Designing a minibinder against a LytTR family protein

The target is a LytTR family DNA-binding domain-containing protein.

Target sequence: MNAIMQNNLIHPEPRMDTNWQQMLLQLFPDRIPSYKNRFLIRKGHQLISLPVSEVRYFYSKDKITFAKTLEGKDFIMDFPIGEIEKMVSPELFFRVSRQYIISHAAINKVLVWFNGKLKLEVQPTNTDEIIISRERVNSFKAWMGE

Starting binder sequence: QSLNLTFEQFLILRNYFRRRLRFYRAELREYANPDLFDDPDEDYRRSRYQEFRDLYDFADRGYRRLLRLYAASQQ

Computed backbone of the complex, before any changes:
């Protein structure tokens, strides 16, 4: 059974439509947690507004943090990956390793790996091997909705 | 003082909160581990722990409120 399919089938979690939001607001009268919806990206002489919804994953390579979009483009981020982790919703993004923060939509396959680890295949594809350590597996499964 | 939920709607919301609480609880356990990511940055790790603690407490209050309001609607 595919964990992504399981997540979608168990809860047809609405795309935070008005009805769902109103029900949640009645349960949280004090405040609602807020996270960034977009990043301003400097690219040459341009500022580009990158919606967080278009980001499949963030990754760190050679001390540079990148955002990989659904179309496969990489944008250089102005923040280290640990700060990005704090800026995005932990319900939508999960830090699988020191170098990777993924969205649900980024997951192509999750494979059983040696010593209680998992191997993650992301889309769009990256050349790095992404291993979920034994210590992160329980949080990863809980984030996936298991 | 009630949400006027069907039982099916209540179960959907209850399961939503249970999944969130389980996730935050798991993150709290992992960020309590000083060897997480093999990274000795205690300030970062403690900061993330506190953020998940705040998220857990916030979700737990919402969950308890859901239970109270649904129970009241059955009266």
């Amino acid at each position: 059974m595919n964990a992504i399919m399981q997540n979608n089938l168990i809860h047809p979690e609405p795309r935070m439509d008005t009805n769902w939001q109103q029900m949640l607001l009645q349960l949280f009268p004090d405040r609602i947690p807020s996270y960034k919806n977009r990043f301003l990206i400097r690219k040459g002489h341009q500022l580009i507004s990158l919606p967080v919804s278009e980001v499949r994953y963030f990754y760190s390579k050679d001390k540079i943090t990148f955002a990989k979009t659904l179309e496969g483009k990489d944008f250089i981020m102005d923040f280290p990956i640990g700060e990005i982790e704090k800026m995005v919703s932990p319900e939508l993004f999960f830090r699988v390793s020191r170098q990777y923060i993924i969205s649900h939509a980024a997951i192509n396959k999750v494979l059983v790996w040696f010593n209680g680890k998992l191997k993650l295949e992301v889309q769009p594809t990256n050349t790095d091997e992404i291993i979920i350590s034994r210590e992160r597996v329980n949080s990863f499964k809980a984030w996936m909705g298991e | 003082q009630s949400l006027n939920l069907t039982f099916e709607q209540f179960l959907i919301l209850r399961n939503y909160f249970r999944r969130r609480l389980r996730f935050y609880r798991a993150e709290l356990r992992e960020y309590a581990n000083p060897d997480l990511f093999d990274d000795p940055d205690e300030d970062y790790r403690r900061s993330r722990y506190q953020e998940f603690r705040d998220l857990y407490d916030f979700a737990d209050r919402g969950y308890r409120r859901l239970l109270r309001l649904y129970a009241a609607s059955q009266q």

Every structure and binding outcome discussed here is computed, not measured.

Mutant 1. Problem: If we change the binder's isoleucine 12 to threonine and glutamate 51 to phenylalanine, do we lose affinity? Solution: Yes, predicted affinity falls. The edits lie in the first and second helices, respectively. Neither design can be placed reliably on the target, so contacts cannot explain the loss. The starting design remains the parent, the best so far, on which we make the next edit.

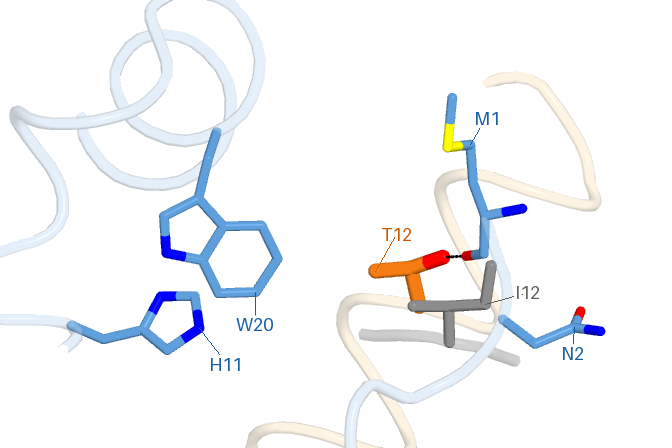
Isoleucine 12 to threonine, with the old side chain gray, the new one orange, and target residues including His11 and Trp20 blue. These views use one predicted model apiece and draw its polar contacts as dashes; the text goes by what most predictions agree on, which may be fewer bonds.

Mutant 2. Problem: What's the verdict on phenylalanine 17 to methionine? Solution: Unfavourable, with weaker predicted binding. A flexible chain replaces an aromatic ring in the first helix, but we still have no trustworthy pose from which to read a cause. We keep Phe17.

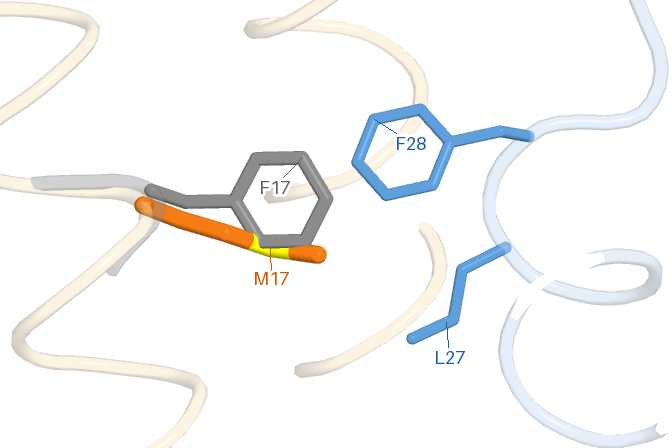
Phenylalanine 17 to methionine, with target Leu27 and Phe28.

Mutant 3. Problem: How does a mutant with leucine 13 to methionine, phenylalanine 23 to tyrosine and tyrosine 31 to phenylalanine fare against the parent? Solution: It fares better in the prediction, and a credible pose emerges. Along the first helix, Met13 nestles against target Trp20, Met23 and Leu24, while Phe31 grazes target Arg136. Tyr23 sits among target Pro90, Phe94, Ala142 and Trp143 and hydrogen-bonds to the Pro90 backbone. Its new hydroxyl plausibly anchors the ring in this hydrophobic patch, though we cannot credit any edit alone. All three carry forward.

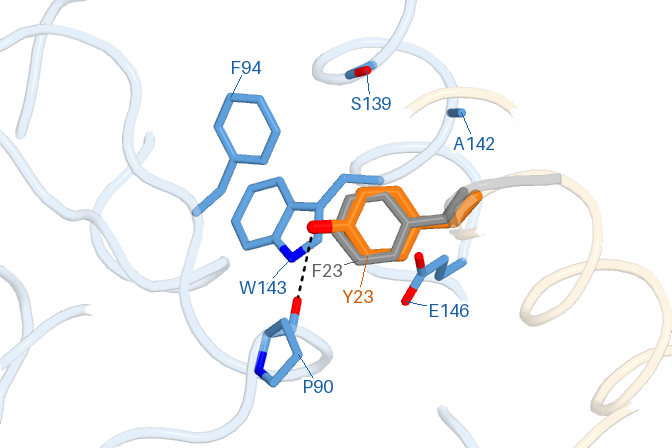
Phenylalanine 23 to tyrosine, with target Pro90, Phe94, Ala142 and Trp143.

Mutant 4. Problem: With glutamate 51 to valine and alanine 59 to serine, is binding worse than the parent's? Solution: No, it is predicted to be better. In the second helix, Val51 gives up Glu51's faint contact with target Tyr35, and Ser59 brushes target Phe28 as alanine did. Elsewhere, binder Gln9 and Ile12 gain packing against target Met16. The edited sites explain little, so the benefit may be indirect. This becomes the parent.

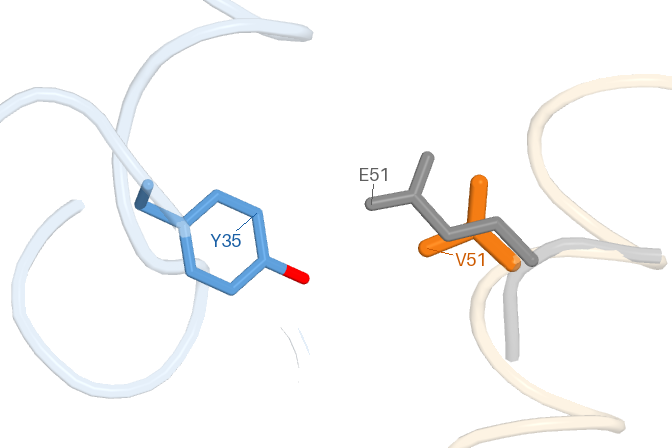
Glutamate 51 to valine, with target Tyr35.

Mutant 5. Problem: How would alanine 26 to glycine and glycine 62 to asparagine change engagement with the target? Solution: They weaken predicted engagement, and the pose becomes uncertain. In the parent, Ala26 rests against target Ser139 and makes a backbone hydrogen bond to it, while Gly62 skims target Leu27 and Phe28. Glycine may loosen the first helix, or asparagine may crowd the second. We keep neither.

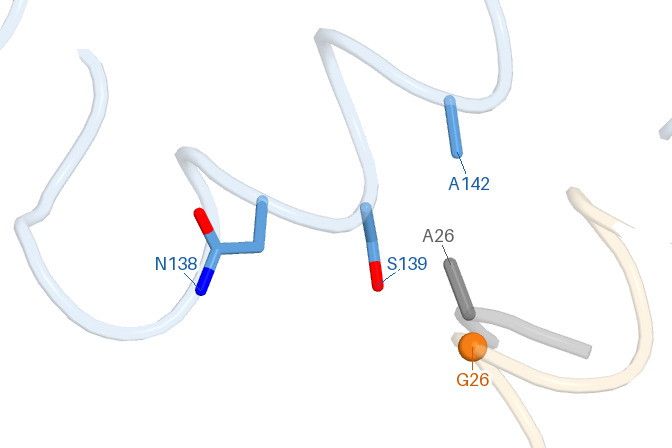
Alanine 26 to glycine, with target Asn138, Ser139 and Ala142.

Mutant 6. Problem: If we change tyrosine 16 to phenylalanine, do we lose affinity? Solution: No, predicted affinity is roughly kept. Tyr16, in the first helix, packs against target Pro14 and Trp20, whereas Phe16 only grazes target Trp20 and Leu24. Binder Glu30 also loses its packing against target Ser139 and its hydrogen bond to that backbone. These thinner contacts apparently cost little, but without a gain the parent stays.

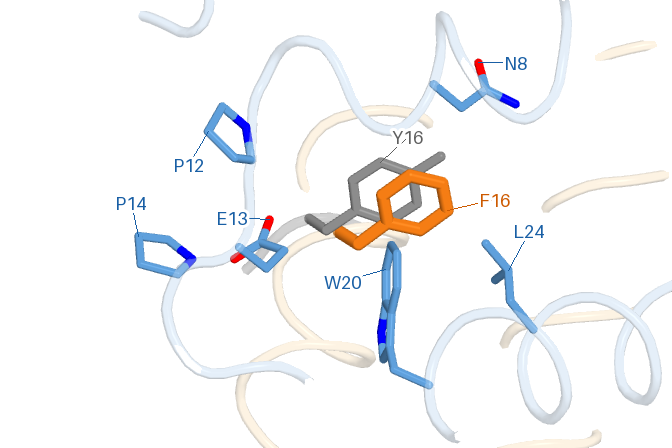
Tyrosine 16 to phenylalanine, with target Pro14, Trp20 and Leu24.

Mutant 7. Problem: What's the verdict on tyrosine 44 to tryptophan? Solution: Unfavourable, as modelled binding weakens. From the second helix, Tyr44 both leans on target Glu85 and hydrogen-bonds to it. Trp44 makes only glancing contact with target Glu85, Arg95 and Arg98, although binder Met13 gains target Leu27. The larger ring probably cannot reproduce the fit of tyrosine and its hydroxyl at this polar site. We keep Tyr44.

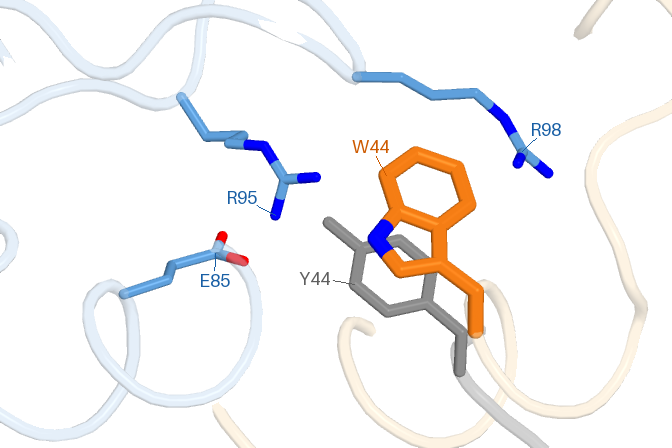
Tyrosine 44 to tryptophan, with target Glu85, Arg95 and Arg98.

Mutant 8. Problem: How does glutamate 30 to aspartate fare compared with the parent? Solution: It is predicted to fare better. The shorter acid in the first helix retains the salt bridge to target Arg136 and a hydrogen bond to target Ser139, but loses packing against both and the bond to the Ser139 backbone. Binder Gln9 and Glu27 also stop packing against target Met16 and Ser139, respectively. These losses do not explain the improvement. Asp30 carries forward.

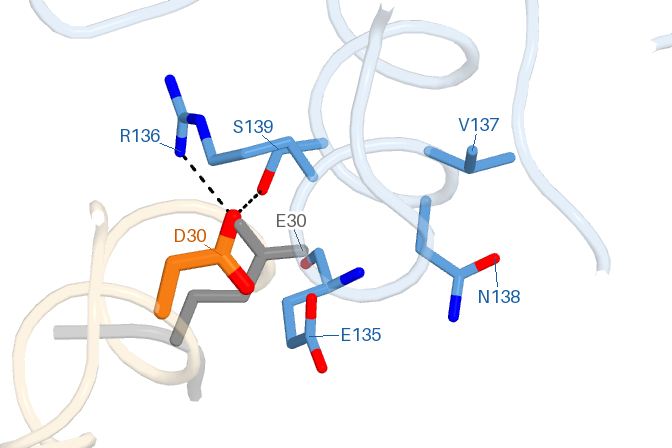
Glutamate 30 to aspartate, with target Arg136 and Ser139.

Mutant 9. Problem: Is a mutant with arginine 19 to isoleucine and glutamate 27 to glutamine worse at binding than the parent? Solution: Yes, it is predicted to be far worse, with no dependable pose. The parent's first helix makes salt bridges from Arg19 to target Glu13 and from Glu27 to target Arg136. Neutral replacements can make neither, which may contribute, but this mutant cannot tell us which edit matters more. Both are dropped.

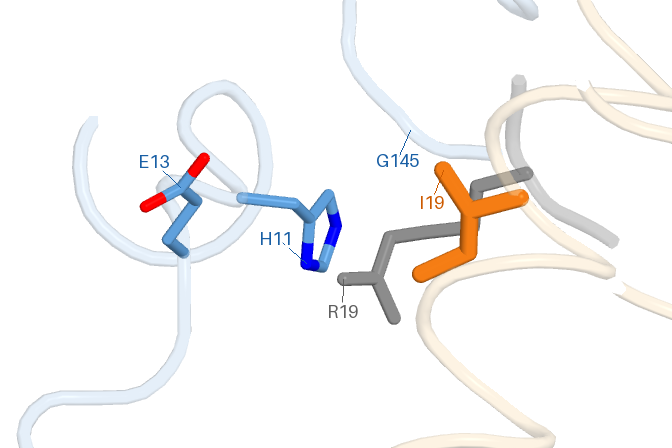
Arginine 19 to isoleucine, with target His11, Glu13 and Gly145.

Mutant 10. Problem: How would arginine 19 to lysine and serine 47 to valine change engagement? Solution: They weaken it in the model. Lys19 keeps the charge but loses the bridge to target Glu13, merely brushing target Gly145. Val47, like serine, hardly meets target Lys86. Binder Arg48 now approaches target Arg136, so repulsion may play a part, as may valine's modest liking for helices. The parent stands.

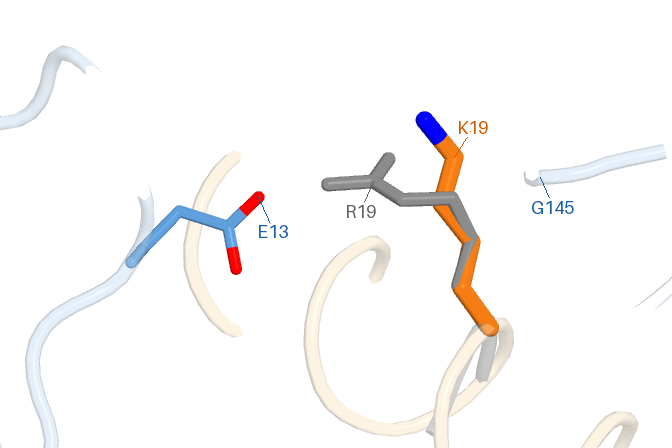
Arginine 19 to lysine, with target Glu13 and Gly145.

Mutant 11. Problem: If we change aspartate 39 to asparagine and leucine 55 to tyrosine, do we lose affinity? Solution: Yes, computed affinity falls. In the second helix, Leu55 only skims target Tyr35 and Pro90, while Tyr55 packs against both, reaches target Pro33 and hydrogen-bonds to Tyr35. However, Asn39 loses Asp39's salt bridge to target Arg98. That loss may outweigh the added contacts, though the edits are not tested separately. We keep neither.

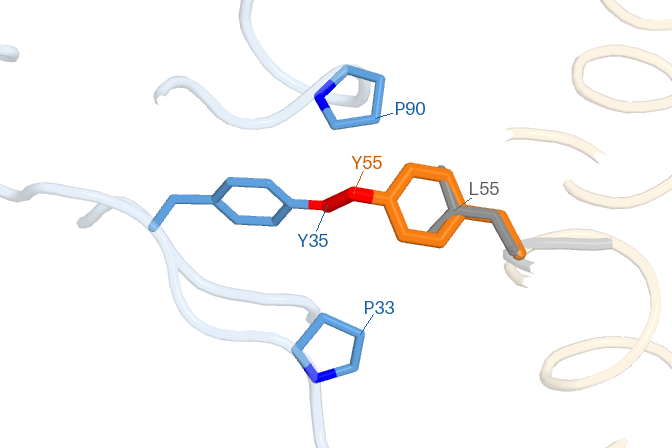
Leucine 55 to tyrosine, with target Pro33, Tyr35 and Pro90.

Mutant 12. Problem: What's the verdict on arginine 19 to histidine with phenylalanine 58 to arginine? Solution: Favourable, as predicted binding improves. His19 trades the bridge to target Glu13 for packing against target Gly145, so that bridge is dispensable here. In the second helix, Phe58 lies against target Phe28, Ile32 and Pro33, whereas Arg58 lies against target Arg31 and hydrogen-bonds to its backbone, a task suited to a long hydrogen-bond donor. Other contacts come and go, with binder Leu36 gaining target Glu135, so the cause is unclear. Both edits carry forward.

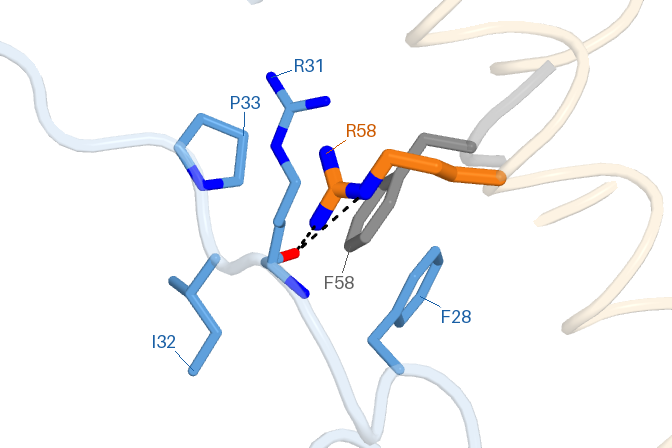
Phenylalanine 58 to arginine, with target Phe28, Arg31, Ile32 and Pro33.

Mutant 13. Problem: How does tyrosine 16 to leucine with tyrosine 23 to valine fare against the parent? Solution: It fares far worse in the prediction, and the pose shifts. Position 16 moves from target Leu24 to target Ile10. Val23 still meets target Ala142 and Trp143 but loses target Phe94 and the hydrogen bond to the Pro90 backbone. The smaller side chains probably underfill the space the rings occupy, though we cannot divide the blame. The parent stays.

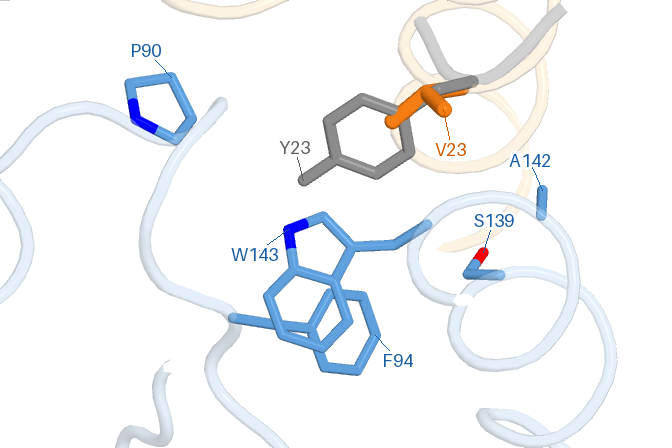
Tyrosine 23 to valine, with target Pro90, Phe94, Ala142 and Trp143.

Mutant 14. Problem: With phenylalanine 31 to histidine and leucine 36 to isoleucine, is binding worse than the parent's? Solution: No, it is computed to be about equivalent. His31 loses most of Phe31's contact with target Arg136, while loop residue 36 switches from target Glu135 to Arg136. Binder Phe37 gains target Arg95, Ser97 and Arg98, but binder Tyr24 and Glu27 lose some packing. Gains and losses seem to cancel, and we retain the parent.

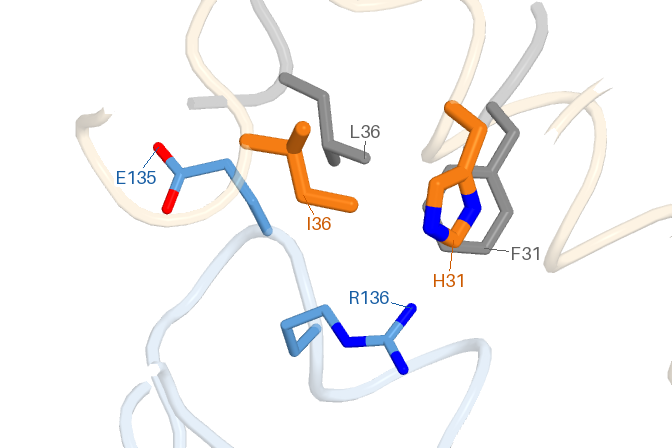
Leucine 36 to isoleucine and phenylalanine 31 to histidine, with target Glu135 and Arg136.

Mutant 15. Problem: How would tyrosine 24 to arginine and phenylalanine 52 to glycine change engagement? Solution: They greatly weaken predicted engagement, leaving no reliable pose. In the parent, Tyr24 packs against and hydrogen-bonds to target Glu91, and Phe52 covers target Pro90. Removing a ring from each helix probably strips support from this target loop, and glycine may also destabilize the second helix. Both edits are discarded.

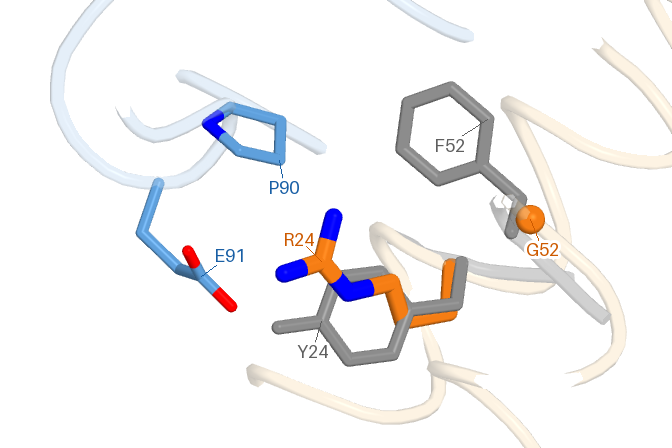
Tyrosine 24 to arginine and phenylalanine 52 to glycine, laid onto the parent's pose, with target Pro90 and Glu91.

Mutant 16. Problem: If we change leucine 5 to phenylalanine, do we lose affinity? Solution: No, expected affinity is about the same. Either side chain at this loop position rests on target Met23, and in the mutant binder Leu3 joins it there. Both hydrophobic shapes seem adequate, so Leu5 stays.

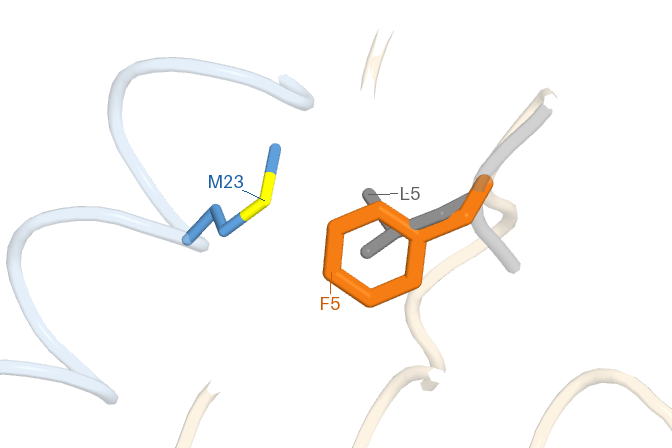
Leucine 5 to phenylalanine, with target Met23.

Mutant 17. Problem: What's the verdict on tyrosine 16 to tryptophan with aspartate 30 to tyrosine? Solution: Favourable, with better predicted binding. Where the parent's Tyr16 meets target Leu24, Trp16 spreads across target Pro14, Trp20, Leu24 and Phe28. Tyr30 gives up the salt bridge to target Arg136 and the hydrogen bond to target Ser139, lying instead along target Glu135 and Arg136, while binder Phe31 loses its packing there. Broader burial by the rings may explain the gain, but neither edit is isolated. We keep both.

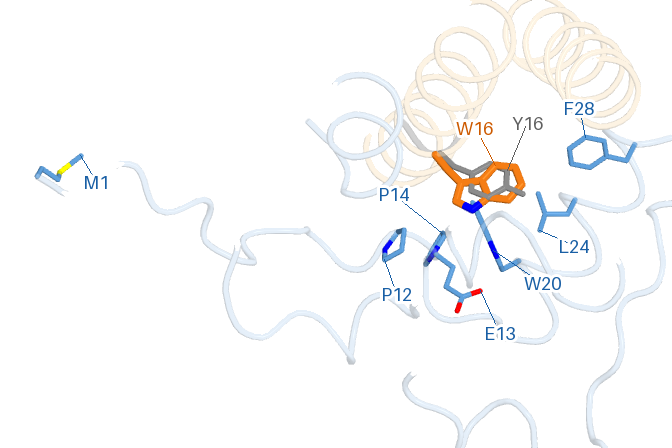
Tyrosine 16 to tryptophan, with target Pro14, Trp20, Leu24 and Phe28.

Mutant 17 is the best design overall, with a confidently modelled interface and far better predicted binding than the start.

Final binder sequence: QSLNLTFEQFLIMRNWFRHRLRYYRAELRYFANPDLFDDPDEDYRRSRYQVFRDLYDRSDRGYRRLLRLYAASQQ

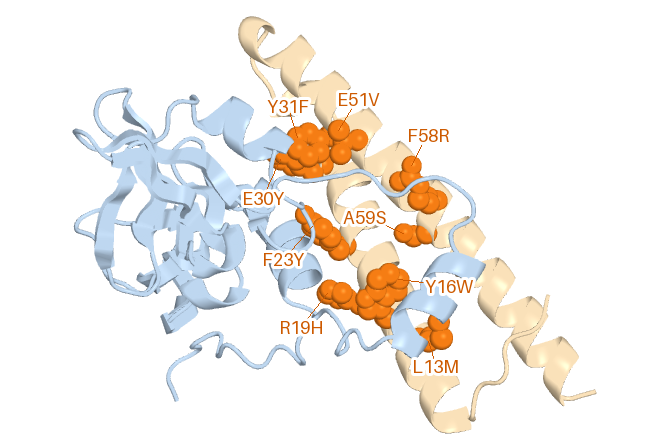
The final complex, with the target pale blue, the binder pale orange and side chains that differ from the start as orange spheres.

So what does this target want? The predictions favor a first helix bearing large hydrophobic and aromatic side chains. Binder Met13, Trp16 and Phe17 cover the target's Trp20 to Phe28 stretch, while binder Tyr23 sits by target Phe94 and Trp143 and bonds to the Pro90 backbone. The rings of binder Tyr24 and Phe52 flank target Glu91 and Pro90, and the small binder Ala26 fits against target Ser139.

Around this core, they favor matched polar partners: binder Glu27 for target Arg136, binder Tyr44 and Arg48 for target Glu85, an acid near target Arg98, and binder Arg58 for the target's Arg31 backbone. Binder positions 19 and 30 can do without salt bridges in the combinations tried, and position 5 accepts leucine or phenylalanine.

The predictions disfavor methionine at binder position 17 and tryptophan at 44. The largest predicted losses come from paired edits that remove the rings at 16 and 23, the rings at 24 and 52, or the charges at 19 and 27. Extra contacts alone do not guarantee better predicted binding.